Biochemist: The target is a GNAT family acetyltransferase from Geopsychrobacteraceae.

Target sequence: MHKLQPADMSELKGILNRLRKIDVFTSSEVECAVELLQIVLDQPEQRDYQVLVTSNDDRPVGYILYGPIPLTDGNFDIYWIATDPKIHGKGFGRELIESAEFDMQQQGARMICLETSSKEAYLKTRNFYEKSGYRKESVIADFYNPGDDRITYIKRFS

Starting binder: SEEEEKEKKDKQLLKEIENSPQLRKILLIVLHALEKYLDLVKRVYENAKEKGESEEYIKKLEKLIKELEKRIEIKKAKLKFIEEYQKNNSNQ

Structure prediction before any mutation:
């Protein structure tokens, strides 16, 4: 587990493209995800967007993007998480979120938030967060489109 | 043609909106990051002009500012398209 480095980018771009090919992410989402990773690399002193990378045998296999919510006291968002779809049963998603939670707690996090969709395609994502101790805090019906709700999950720390 | 390219981009974006409820979220995050980066580069540019830095360095900063402004404009246009699509769908 380490902070994003320039050497990670080739493998992370490959992971995002594989996720696009299996329709987990769209082309526009991958473009934005790569662009944001590069912005983080280009501005090492900014703290708004933070990235941890996990590796298997010294090869990047996933990352998590998170950061403080502006104008709040101790609240953080998880913005993005991606793991290599070619690697099964190793718990990299859990490793990423637990490491990010530890880092956010060291930064004074009182609450971690994330936003996702009510669509069936996101059921596994919702289950992942629920098993990670996140609870559904709010639902805004038809937020993204008719029949597609915004669901906010939170995890509190003392 | 420019109109054909815009029409192709609009059709692709519409398909992605229907298949990706989180596209709006990541576009807003990238837009915010780009705007902060542009602010930083503009401050560096003004300081470079005041200090009399080389013409080559000042031109590189001007090019970067124009690039960032173009990228920001593209993100804003995509977000406006998504907003208009959602508004039209909520009226049905």
């Amino acid at each position: 587990m380490h902070k994003l480095q320039p050497a990670d980018m080739s493998e992370l771009k490959g992971i995002l493209n594989r996720l696009r090919k299996i329709d987990v992410f769209t082309s526009s989402e991958v473009e934005c995800a790569v662009e944001l990773l590069q912005i983080v690399l280009d501005q090492p002193e900014q703290r708004d967007y933070q990235v941890l990378v996990t590796s298997n045998d010294d090869r990047p296999v996933g990352y998590i993007l998170y950061g403080p919510i502006p104008l709040t006291d101790g609240n953080f968002d998880i913005y993005w998480i991606a793991t290599d779809p070619k690697i099964h049963g190793k718990g990299f998603g859990r490793e990423l979120i637990e490491s990010a939670e530890f880092d956010m707690q060291q930064q004074g996090a009182r609450m971690i938030c994330l936003e996702t969709s009510s669509k069936e395609a996101y059921l596994k994502t919702r289950n992942f967060y629920e098993k990670s101790g996140y609870r559904k805090e709010s639902v805004i019906a038809d937020f993204y489109n008719p029949g597609d709700d915004r669901i906010t999950y939170i995890k509190r720390f003392s | 043609s420019e109109e054909e390219e815009k029409e192709k981009k609009d059709k692709q974006l519409l398909k992605e909106i229907e298949n990706s409820p989180q596209l709006r979220k990541i576009l807003l995050i990238v837009l915010h990051a780009l705007e902060k980066y542009l602010d930083l580069v503009k401050r560096v540019y003004e300081n470079a002009k005041e200090k009399g830095e080389s013409e080559e360095y000042i031109k590189k900063l001007e090019k970067l500012i124009k690039e960032l402004e173009k990228r920001i404009e593209i993100k804003k246009a995509k977000l406006k398209f998504i907003e208009e699509y959602q508004k039209n769908n909520s009226n049905q």

Structural biologist: All structures and binding outcomes here are predictions, with no measurements behind them.

Biochemist: The first candidate changes the binder's glutamate 18 to isoleucine, glutamine 22 to aspartate, arginine 24 to lysine and arginine 71 to asparagine. What happens?

Structural biologist: It ranks far lower, and the model cannot place it reliably. Originally, Glu18's backbone hydrogen-bonds to target Lys119, Gln22 rests against target Tyr122, and Arg71 forms a salt bridge with target Glu35. Removing that bridge may hurt, but no change is isolated.

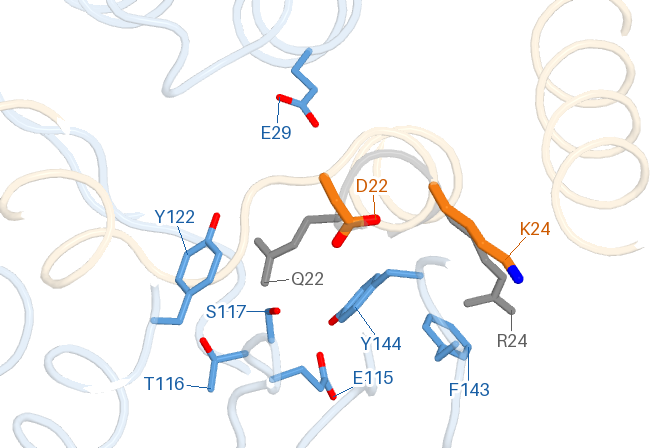
Glutamine 22 to aspartate and arginine 24 to lysine, with old side chains gray, new ones orange, and target residues including Glu115 and Tyr122 blue. In every panel, a dashed line is a polar contact in that particular model; some don't hold up in repeat predictions, and the text doesn't count them.

Biochemist: What about lysine 78 to glutamate, in helix 3?

Structural biologist: The ranking hardly moves, so the starting sequence stays. The salt bridge to target Glu31 disappears, but binder Lys9 pairs with that glutamate instead, perhaps compensating.

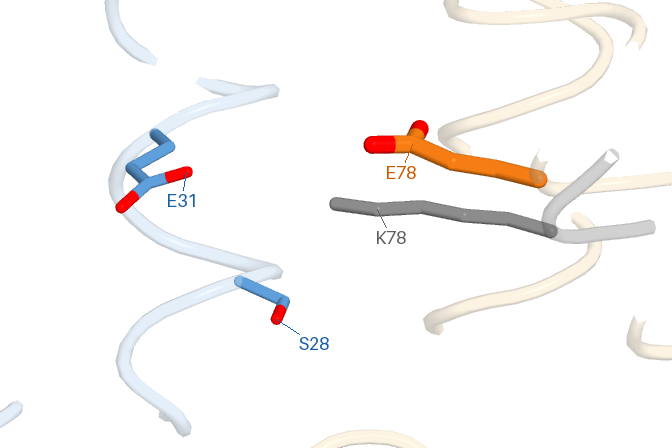
Lysine 78 to glutamate, with target Ser28 and Glu31.

Biochemist: And leucine 40 to asparagine, in helix 2?

Structural biologist: That is expected to enhance affinity, and it becomes the working design. Both side chains only graze target Gln43, so the contacts don't explain the gain.

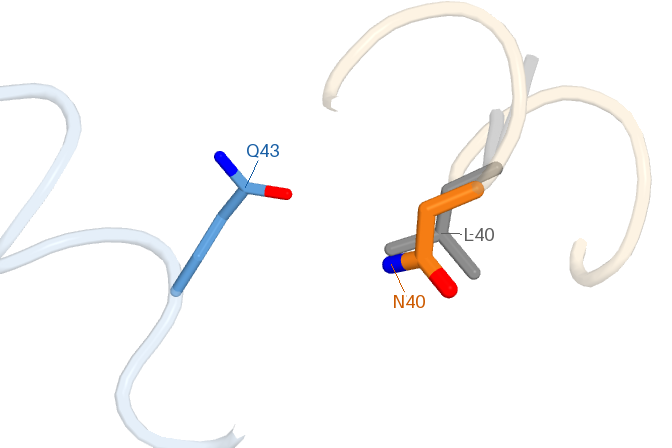
Leucine 40 to asparagine, with target Gln43.

Biochemist: Next come glutamine 22 to leucine, asparagine 40 to serine, glutamate 73 to alanine and glutamine 86 to asparagine.

Structural biologist: This candidate ranks about level and is set aside. Leu22 keeps the contact with target Tyr122 and adds Tyr144, while the other three positions have little or no contact before or after.

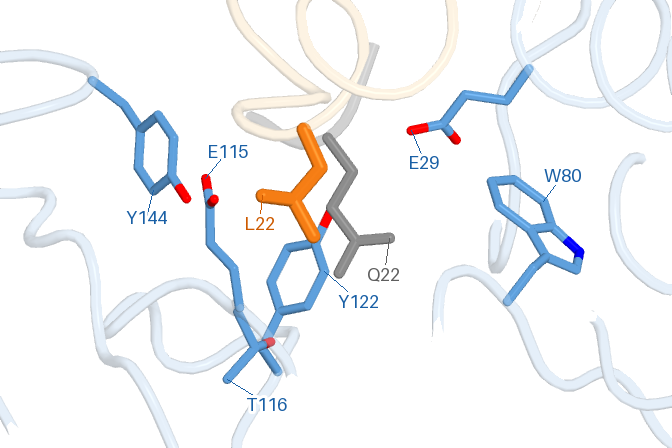
Glutamine 22 to leucine, with target Tyr122 and Tyr144.

Biochemist: How about glutamine 22 to glutamate, lysine 25 to phenylalanine, isoleucine 29 to methionine and histidine 32 to methionine, all in helix 2?

Structural biologist: By the model, binding is much less likely. Lys25 hydrogen-bonds to the backbone of target Glu115, whereas phenylalanine, whose side chain has no donor, finds no lasting partner. Position 29 loses target Leu36, though it gains a backbone hydrogen bond to Tyr49. Either loss could contribute.

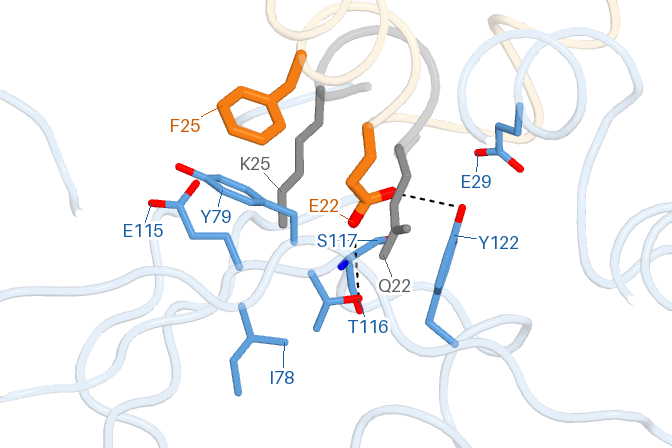
Glutamine 22 to glutamate and lysine 25 to phenylalanine, with target Tyr79, Glu115 and Tyr122.

Biochemist: Serine 20 to lysine, with tyrosine 37 to serine?

Structural biologist: The pair is expected to reduce affinity sharply. In the binder's loop, Ser20 hydrogen-bonds to target Glu29; the longer lysine bonds to the backbone of target Val24 instead. Ser37 hydrogen-bonds to target Gln43 but gives up the ring's packing against Ile39, Asp42 and Gln43. The new bonds apparently fail to compensate.

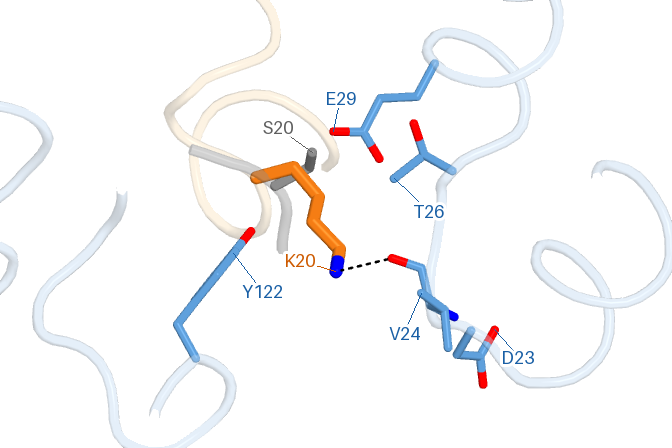
Serine 20 to lysine, with target Val24, Thr26 and Glu29.

Biochemist: What comes of proline 21 to alanine, leucine 23 to valine, valine 30 to aspartate and lysine 75 to phenylalanine?

Structural biologist: A far lower rank, with no dependable binding geometry. In the working design, Pro21 nestles among target Ser117, Tyr122, Tyr144 and Asp148, and Leu23 meets target Ser28 and Glu29. Val30 and Lys75 both contact target Glu35, so adding a negative charge there while removing a positive one is plausibly costly.

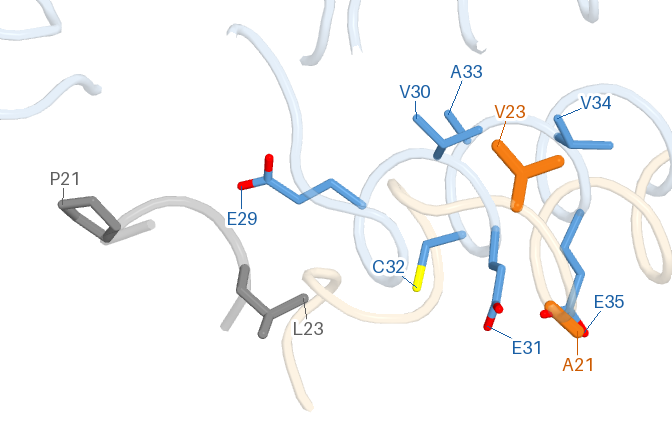
Proline 21 to alanine and leucine 23 to valine, overlaid on the earlier pose, with target Glu29 and Cys32.

Biochemist: And glutamate 18 to lysine plus valine 30 to leucine?

Structural biologist: Predicted affinity is essentially unchanged, and neither is kept. Position 18 loses its backbone hydrogen bond to target Lys119. Leu30 retains target Cys32 and Glu35 and also reaches Leu36, suggesting room for a slightly larger aliphatic group.

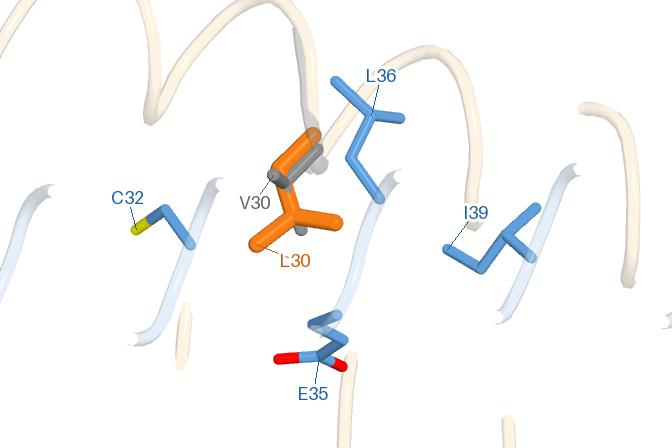
Valine 30 to leucine, with target Cys32, Glu35 and Leu36.

Biochemist: Now glutamate 18 to arginine, tyrosine 37 to phenylalanine, lysine 63 to arginine and lysine 78 to glutamate.

Structural biologist: It ranks about the same, so the working design stands. Phe37 still lies against target Asp42 and Gln43, hinting that the hydroxyl is dispensable. With Glu78 present, binder Lys9 again pairs with target Glu31.

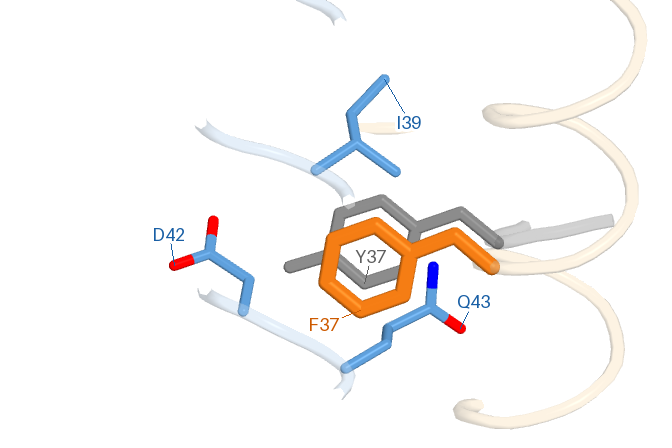
Tyrosine 37 to phenylalanine, with target Ile39, Asp42 and Gln43.

Biochemist: What does tyrosine 37 to histidine do alone?

Structural biologist: It is expected to reduce affinity. Histidine keeps target Gln43 but loses Ile39 and Asp42. The smaller, more polar ring probably covers this surface less well than tyrosine or phenylalanine.

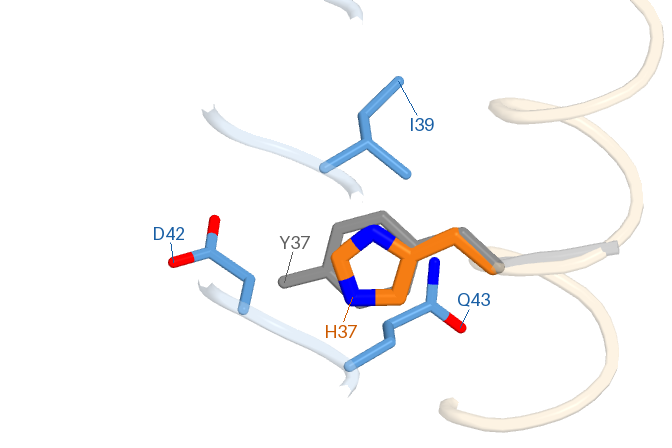
Tyrosine 37 to histidine, with target Ile39, Asp42 and Gln43.

Biochemist: Consider valine 30 to isoleucine, alanine 33 to arginine, leucine 34 to tyrosine and glutamine 86 to valine.

Structural biologist: That candidate ranks much lower and yields no trustworthy complex. Ala33 normally sits against target Ile39 and Tyr49, with binder Leu34 also on Ile39. Bulkier replacements may crowd this face of helix 2, although that remains an inference.

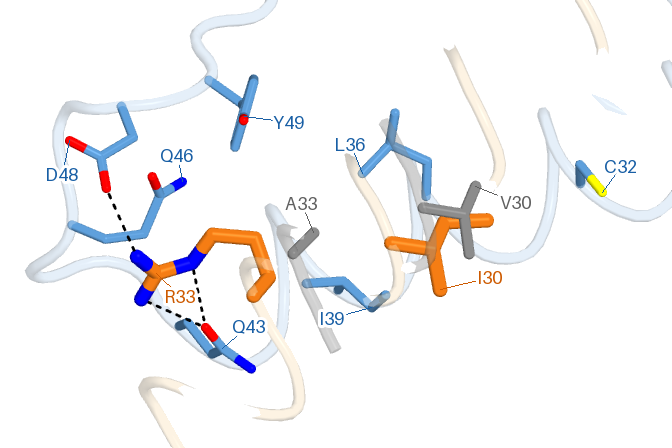
Alanine 33 to arginine and valine 30 to isoleucine, with target Cys32, Ile39 and Tyr49.

Biochemist: How do glutamate 16 to aspartate and glutamine 22 to leucine fare?

Structural biologist: The model makes this candidate more likely to bind, and both changes carry forward. In helix 1, the shorter Asp16 preserves the hydrogen bonds to target Ser28. Position 22 moves from target Tyr122 to Glu115 and Tyr144, and binder Lys25 gains a salt bridge with Glu115. Leu22 appeared earlier without a net gain, so it cannot simply take the credit.

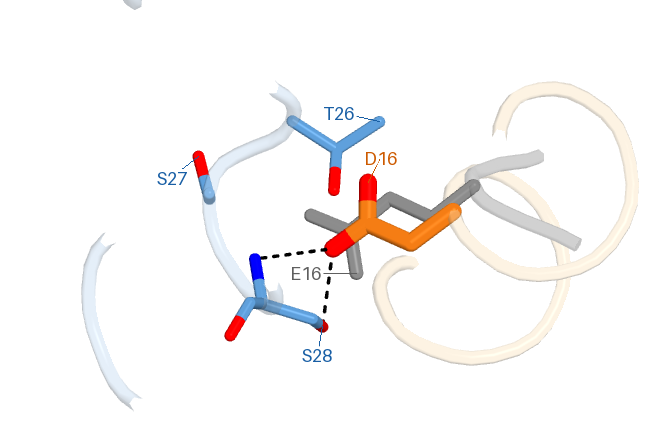
Glutamate 16 to aspartate, with target Thr26, Ser27 and Ser28.

Biochemist: Then lysine 6 to glutamine, glutamate 18 to proline, leucine 27 to valine and lysine 78 to tyrosine?

Structural biologist: Together they rank higher and enter the working design. Tyr78 replaces the salt bridge to target Glu31 with packing and a hydrogen bond, while binder Lys25 picks up target Asp77 and Tyr79. Val27 draws back from target Cys32, and Gln6 makes no lasting contact. Pro18 might stiffen the loop, but the contributions cannot be separated.

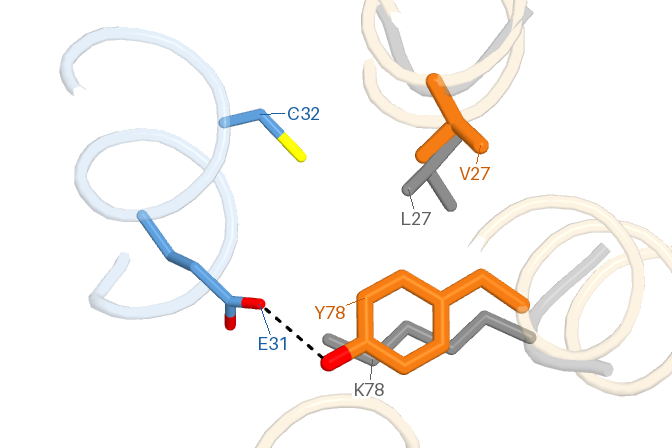
Lysine 78 to tyrosine and leucine 27 to valine, with target Glu31 and Cys32.

Biochemist: What about aspartate 16 to histidine and serine 20 to glutamate?

Structural biologist: They are expected to reduce affinity greatly. His16 loses the hold on target Thr26 and Ser28. Glu20 hydrogen-bonds to target Tyr122 but puts a negative charge beside target Glu29, serine's former partner. Lost bonds and repulsion may both matter.

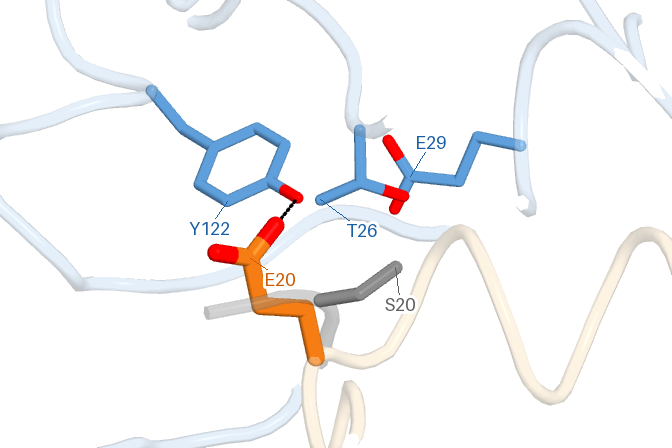
Serine 20 to glutamate, with target Thr26, Glu29 and Tyr122.

Biochemist: And aspartate 16 to serine, lysine 25 to arginine, isoleucine 26 to serine and alanine 33 to glutamine?

Structural biologist: Binding becomes far less likely by the model, which finds no convincing placement. All four original residues contact the target. Ile26, for example, fits against target Glu29, Cys32 and Trp80, packing that a small polar serine would probably sacrifice.

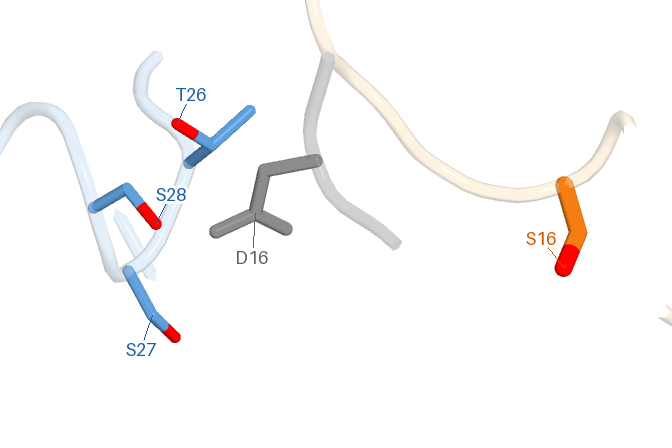
Aspartate 16 to serine, overlaid on the earlier pose, with target Thr26, Ser27 and Ser28.

Biochemist: What follows from proline 21 to lysine, isoleucine 29 to methionine, valine 30 to tyrosine and histidine 32 to methionine?

Structural biologist: The candidate ranks far lower. Lys21 gains a salt bridge to target Asp148, and Met29 reaches target Leu65 and Trp80. However, position 21 loses target Tyr144, position 30 loses target Cys32, and the hydrogen bonds from His32 to target Tyr49 and Ser20 to target Glu29 vanish. The added contacts seem a poor exchange for the original fit.

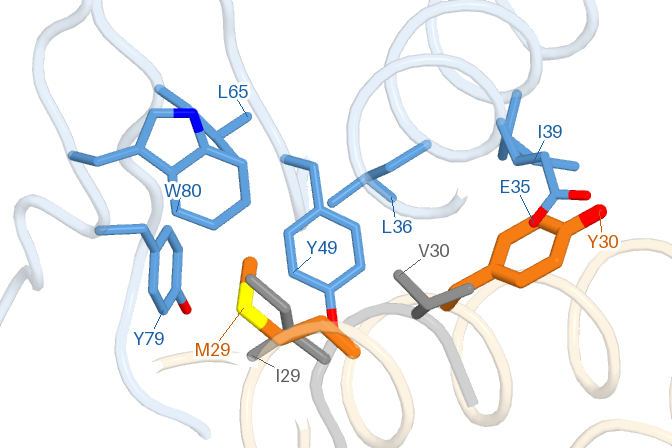
Isoleucine 29 to methionine and valine 30 to tyrosine, with target Glu35, Tyr49, Leu65 and Trp80.

Biochemist: Which design is best overall?

Structural biologist: The working design, which ranks far above the start and has a confidently predicted interface. It carries Gln6, Asp16, Pro18, Leu22, Val27, Asn40 and Tyr78.

Final binder: SEEEEQEKKDKQLLKDIPNSPLLRKIVLIVLHALEKYLDNVKRVYENAKEKGESEEYIKKLEKLIKELEKRIEIKKAYLKFIEEYQKNNSNQ

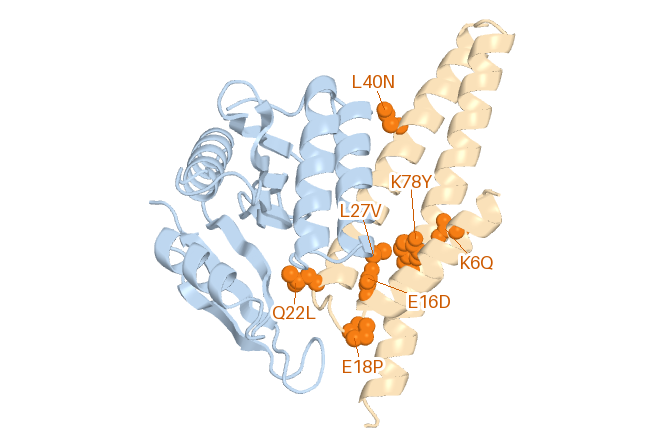
The final complex, with the target pale blue, the binder pale orange and side chains differing from the start as orange spheres.

Biochemist: So what does this target want from a binder?

Structural biologist: The predictions favor a closely fitting nonpolar face on helix 2: Ile26 against target Cys32 and Trp80, Ile29 against target Leu36, Tyr49 and Tyr79, valine or leucine at 30, and little Ala33 beside Leu34 at target Ile39. Position 37 suits tyrosine or probably phenylalanine, while Pro21 and Leu22 cover target Tyr144.

Around that face, they favor partners for the target's acids: binder Lys25 for Asp77 and Glu115, Lys36 for Asp48, and Arg71 and Lys75 for Glu35. Binder Asp16, Ser20, His32 and Tyr78 hydrogen-bond to target Ser28, Glu29, Tyr49 and Glu31, respectively.

They disfavor long charged residues at 20, acids at 22 or 30, bulk at 33, replacing Lys25 and shrinking the ring at 37. Only that last warning rests on a single change; the others are inferred from combinations.